Editing a nanobody against an archaeal transcription elongation factor

Target sequence: MARRKRRKIKVYKRKLPSIFVCPQCGHQSISVNFENSSNSGDLKVAIVKCGFEECGLSDTFEVPKRYEKVDAYCKFVDRFNSGEIG

Starting nanobody: QVQLQESGGGLVQAGGSLRLSCAASGSDTYLVRMGWYRQAPGKEREQVAGIRGKRYTRYADSVKGRFTISRDNDTVYLQMNSLKPEDTAVYYCAAGTEVFGPYFDYYDYWGQGTQVTVSS

Predicted structure:
């Protein structure tokens, strides 16, 4: 019997870490967490913090429920660059 | 040591569709910017599409309405519809962690490319 069985290849996919570069200190130290908003069922609160002790940059703001961590991070960076943080 | 691996290229008739994929691995941080470039023989490499996060997209004028960029965590996609012979090129995946103001097309990491050939 010939070895003509279809080979099943297990594709190993790695998830990207939810760690981001801090716009202030440049360390790979930004984390994002979400909490429910008390003001609306359509919104949640993004809590964005730099974990590098000597930097300490942080912000909190509301975002739509559909936001993923990277979307909140992008808003955080835009707020930093516009002078609204820090 | 970020590695980008493109797939989904090939030969297709004009008017057809292809979907390119690019899987990223080896990054210690999230790849905030991802995108697709192409280079036809004898031409300069050009940006086809870019995505920042999951919601901010940009397209070359020549592909607007026909191509769609999207991503799922470590993988970026390019859906190519209504393909034309002029779309024949090597397509490159690109990615970056840098957030240097509004520069959308500045990328640190590149794939080796995948050939797309559109026959008339």

The site on this elongation factor includes a helical stretch, target V70 to N81, and loop residues around L16 to P23 and R66 to E68. Numbering runs sequentially along each chain, without an antibody scheme. All structures and effects on binding here come from computation, not measurement.

The first variant combines R55Y in CDR2 with V99A in CDR3. The starting nanobody has no reliable pose, so its contacts are unknown. The pair is predicted to strengthen binding and becomes the running best. Y55 lies against target R66, Y67 and D71, with a backbone hydrogen bond to D71, while A99 meets target Y73. Removing a positive charge near R66 may help, though neither edit is tested alone.

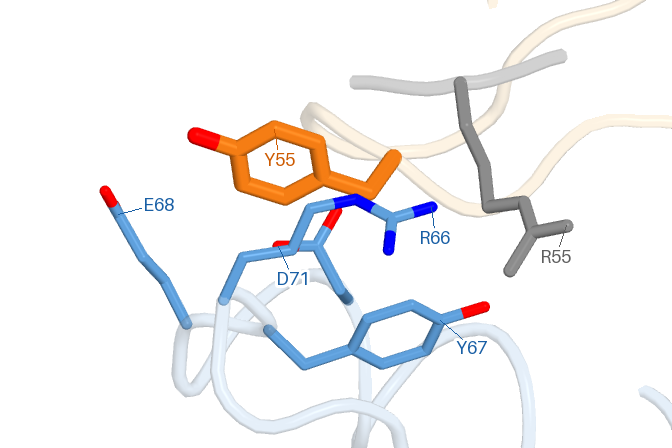
R55Y beside target R66, Y67, E68 and D71, with the old side chain gray, the new one orange and target residues blue. The close-ups each come from a single predicted structure, whose polar contacts are dashed; the description keeps to bonds found in a majority of the models.

A99T enlarges the alanine resting on target Y73. Predicted binding is essentially unchanged, so alanine stays. Threonine keeps that contact, and new backbone hydrogen bonds from binder S27 and T29 to target R14 bring no evident gain.

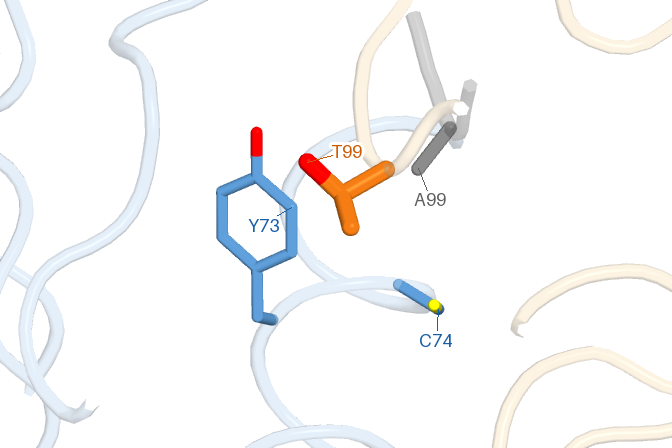
A99T beside target Y73 and C74.

In CDR1, Y30R replaces a tyrosine that leans on target L16. This is expected to be a stronger binder and is carried forward. The pose shifts: R30 touches target L16 and F20 and bonds backbone to backbone with I19, while binder T29 settles on target I19 to V21. This grip on the loop apparently outweighs some lost CDR2 contacts with the helix.

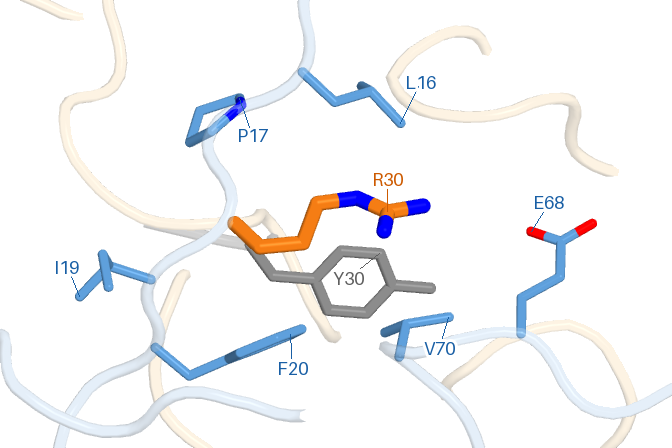
Y30R with target L16, I19 and F20.

A99W puts a large ring where alanine now only grazes target Y73, V77 and N81. It is predicted to weaken binding and is dropped. Tryptophan reaches target P17, V70, Y73 and C74, but the pose moves and binder T29 leaves the loop, which may cancel the benefit.

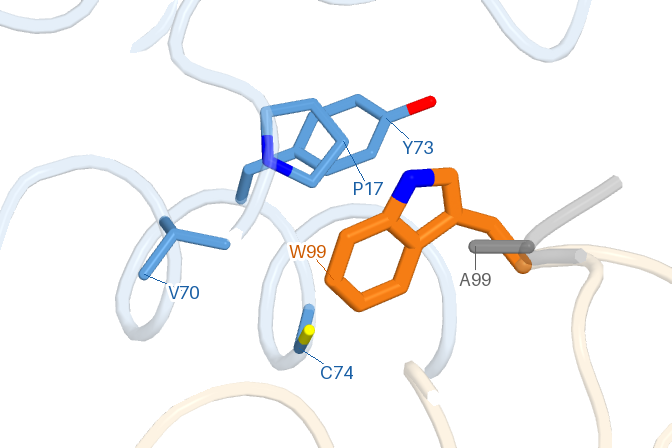
A99W with target P17, V70, Y73 and C74.

Next come D28N, T97A and F100W. Binder D28 brushes target P17 and Q28, T97 brushes target V21, and F100 rests on target P23. Together they are predicted to diminish binding. In a shifted pose, W100 takes up target V21 as binder T29 loses it, while N28 and A97 touch little or nothing. No single edit can be blamed.

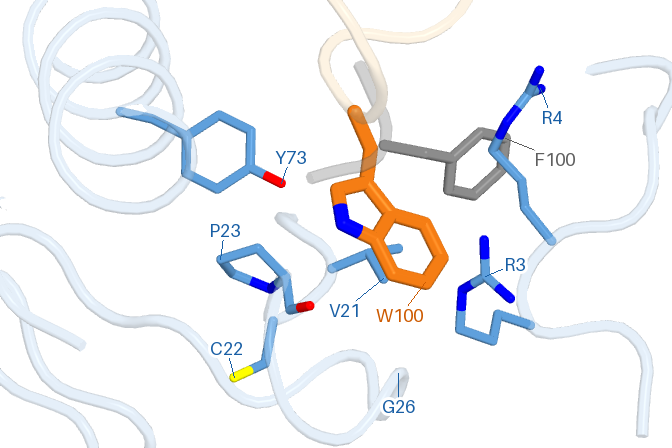
F100W near target V21, C22 and P23.

K54Q and G101T change a lysine that forms a salt bridge with target E68 and a glycine that skims target N81. The expected result is a weaker binder. Q54 keeps a backbone hydrogen bond to target D71, T101 finds no steady partner, and binder T29 slips off the loop. Losing the charge pair is one plausible cost.

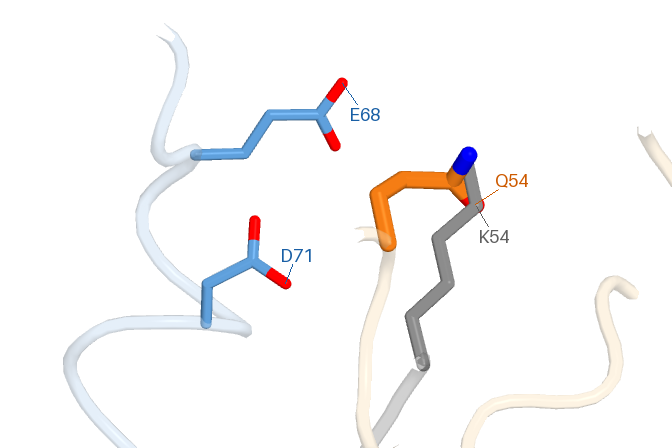
K54Q beside target E68 and D71.

S27D, D28T and A99D alter three light contacts: binder S27 and D28 near target P17, and A99 near the helix. Binding is predicted to weaken. The nanobody adopts a different pose in which none of the three holds a steady contact. Aspartate at 99 may suit the largely nonpolar surface there poorly.

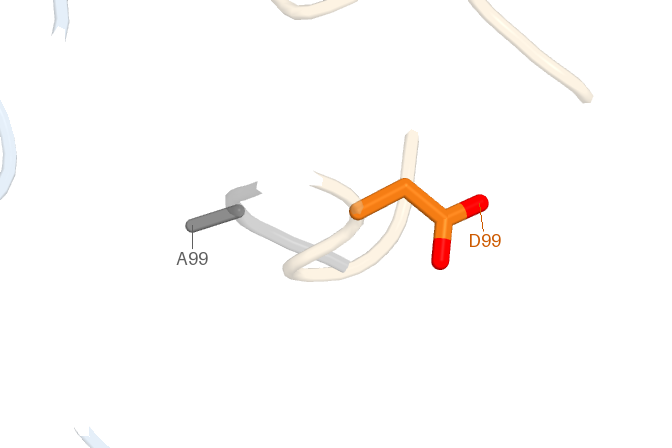
A99D, with no target residue close enough to draw.

Y55N is paired with A99I. Binder Y55 lies against target R66 and D71 and hydrogen-bonds to R66's backbone, while A99 has little contact. The pair is predicted to diminish binding sharply. No dependable pose emerges, so blaming the missing ring at 55 is only a guess.

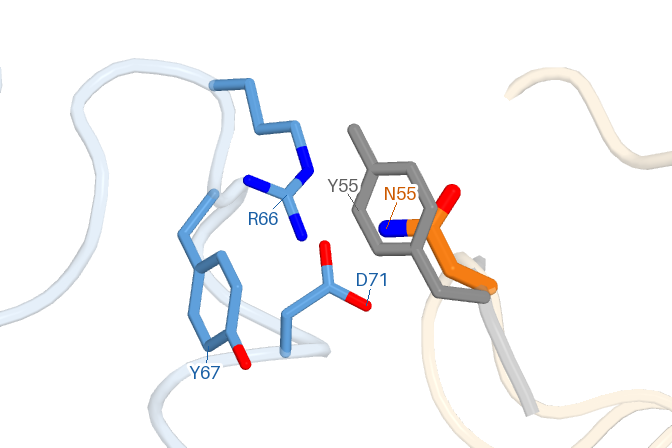
Y55N near target R66, Y67 and D71.

Another variant combines T29S, Y55R and F100Y. The old residues sit on target I19 to V21 and Q28, on R66 and D71, and on P23, respectively. This is expected to be a much weaker binder. Again the pose is unresolved, and again Y55 is among the residues replaced.

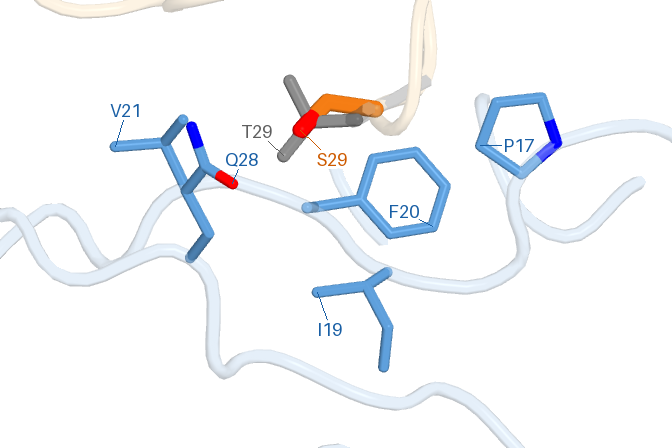
T29S near target I19, F20, V21 and Q28.

R30Y, R52K and A99W arrive together. Binder R30 holds the target loop at L16, I19 and F20, R52 touches target C74 and pairs with D78, and A99 skirts the helix. The combination is predicted to boost binding greatly and becomes the running best. K52 preserves arginine's contacts, Y30 rests on target L16, and W99 spans target P17, F20, V70, Y73 and C74. The pose shifts, with CDR2 gaining contacts as binder T29 leaves the loop. Since A99W alone lost ground, its value seems to depend on Y30, K52 or both.

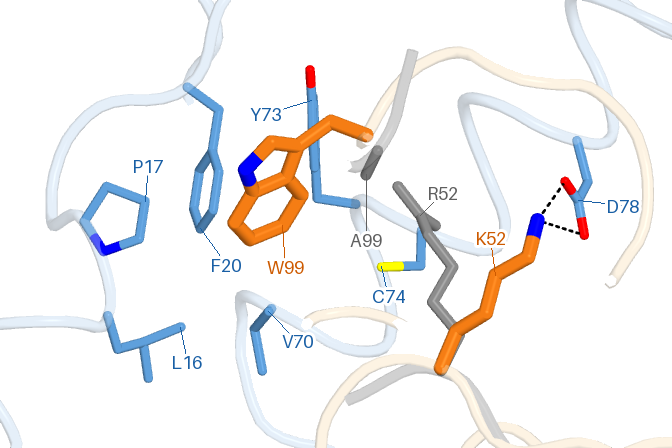
A99W and R52K with target F20, Y73, C74 and D78.

Y30E and G53S replace the tyrosine on target L16 and a glycine that just reaches target V70, D71 and C74. They are predicted to weaken binding substantially. S53 gains a hydrogen bond to target D71, but E30 has no steady contact, binder K54 loses target E68, and W99 loses target F20. One new bond seemingly cannot repay those losses.

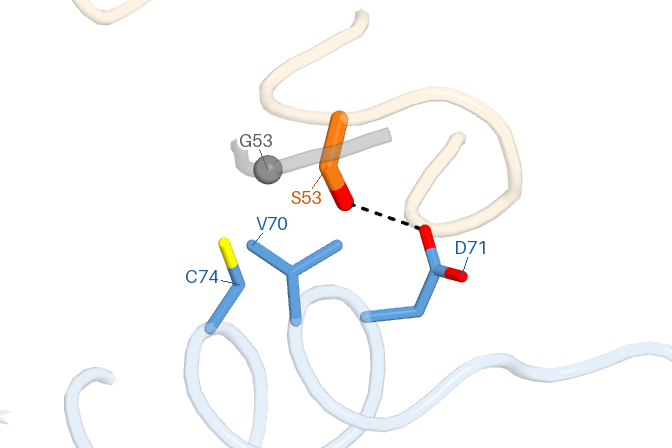
G53S beside target V70, D71 and C74.

Y30E, again changing the residue on target L16, now comes with D28E, at a position lacking steady contact. A far weaker binder is expected. E30 hardly reaches the leucine, E28 stays free, W99 loses target F20 and C74, and F100 loses its bond to target N81. Two large drops sharing Y30E suggest that glutamate suits this nonpolar spot badly.

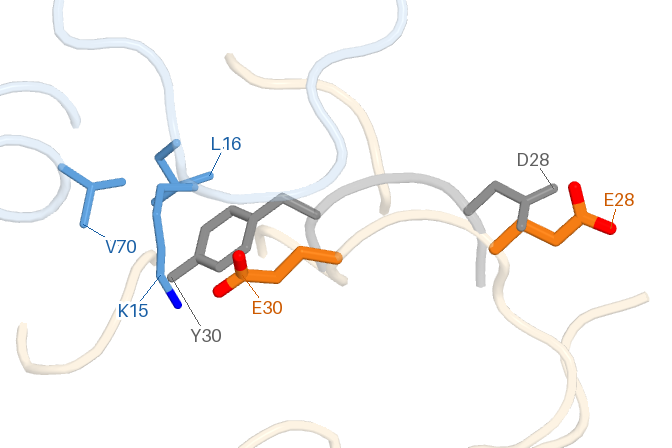
Y30E and D28E near target K15, L16 and V70.

F100Y adds a hydroxyl to a ring that sits on target V21, P23 and V77, at a position with a backbone hydrogen bond to N81. The edit is predicted to diminish binding. The packing survives but the bond does not, perhaps because accommodating a polar tip on this greasy patch nudges the backbone.

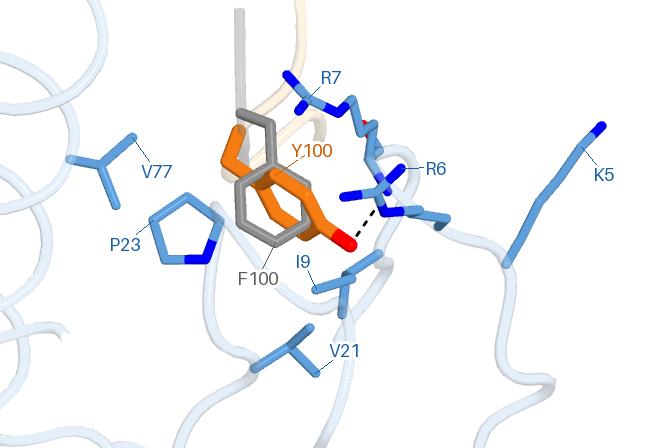
F100Y with target V21, P23 and V77.

Y56F removes a hydroxyl from a CDR2 tyrosine that touches target Y67, C74, K75 and D78 and hydrogen-bonds to D78. Binding is predicted to weaken greatly. F56 retains only its packing against D78, and binder K54 loses packing on target E68. The hydroxyl probably anchors the ring across the helix.

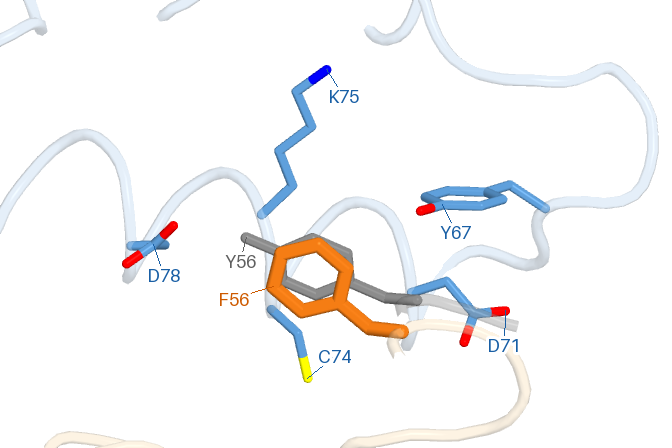
Y56F with target Y67, C74, K75 and D78.

D28E, Y55I and Y56E change the free aspartate, the tyrosine along target R66 to E68 and D71, and the tyrosine bonded to target D78. This variant is expected to bind much more weakly. I55 keeps most contacts and E28 grazes target K15, but E56 loses the ring's packing and brings negative charge close to D78. Repulsion likely contributes, despite new contacts from binder Y30 and K54.

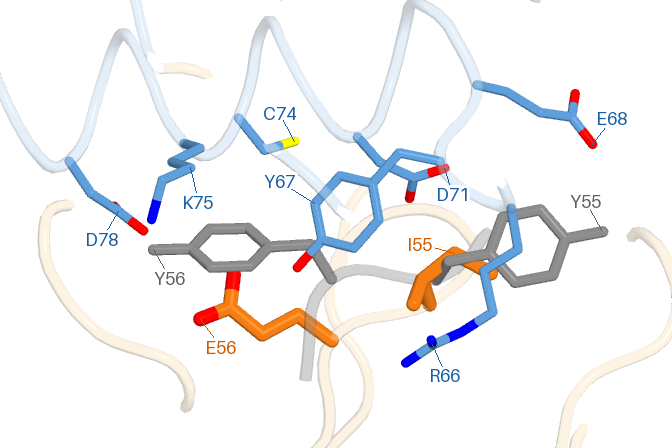
Y55I and Y56E with target R66, Y67, D71 and D78.

S27Y and Y30L swap a serine without steady contact and the tyrosine on target L16. Weaker binding is predicted. Y27 finds no partner, and L30 still meets the leucine. The shifted pose gives binder R58 a salt bridge to target D78 and F104 contacts on the helix, but costs F100 its bond to target N81. The contacts do not clearly explain the decline.

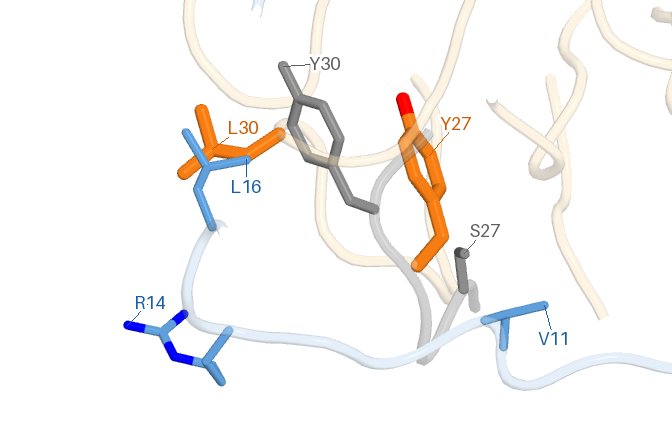
Y30L and S27Y near target V11, R14 and L16.

K54R and Y55R replace the lysine paired with target E68 and the tyrosine lying along target R66. The pair is predicted to weaken binding. Both arginines form salt bridges with E68 and keep backbone bonds to target D71, but R55 crowds the positively charged R66, which may offset the extra bridge.

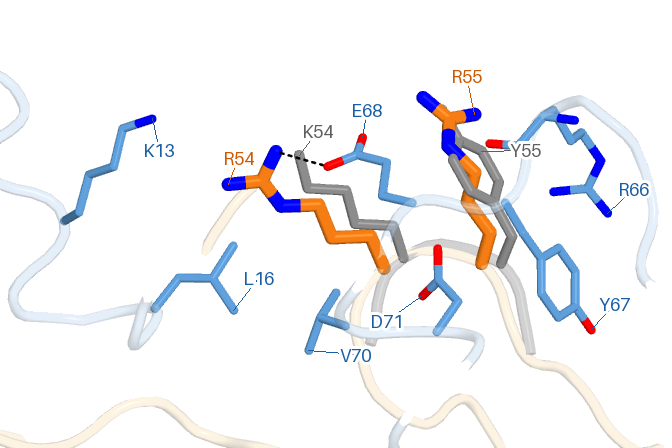
Y55R and K54R with target R66, Y67, E68 and D71.

The best design overall carries R52K, R55Y and A99W. It has a confidently modelled interface and is expected to be a much stronger binder than the start.

Final nanobody: QVQLQESGGGLVQAGGSLRLSCAASGSDTYLVRMGWYRQAPGKEREQVAGIKGKYYTRYADSVKGRFTISRDNDTVYLQMNSLKPEDTAVYYCAAGTEWFGPYFDYYDYWGQGTQVTVSS

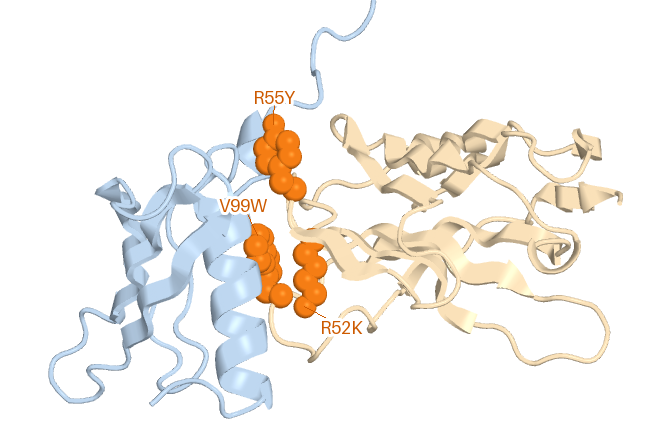
The final complex, with the target pale blue, the binder pale orange and side chains that differ from the start as orange spheres.

The predictions favor a CDR2 that complements the target's acidic residues: lysine at 52 for D78, lysine at 54 for E68, tyrosine at 55 along R66 to D71, and tyrosine at 56 with its hydroxyl available to D78. In CDR3 they favor large aromatic side chains, with tryptophan at 99 spanning the target's loop and helix and phenylalanine at 100 on target V21, P23 and V77. Tryptophan is favored only in the company of binder K52 and Y30, the latter covering target L16.

They argue against removing the hydroxyl at binder position 56 or adding one at 100. Less certainly, because these edits came in groups, they disfavor acidic residues at 30, 56 and 99, arginine at 55 beside target R66, and losing the positive charge at 54.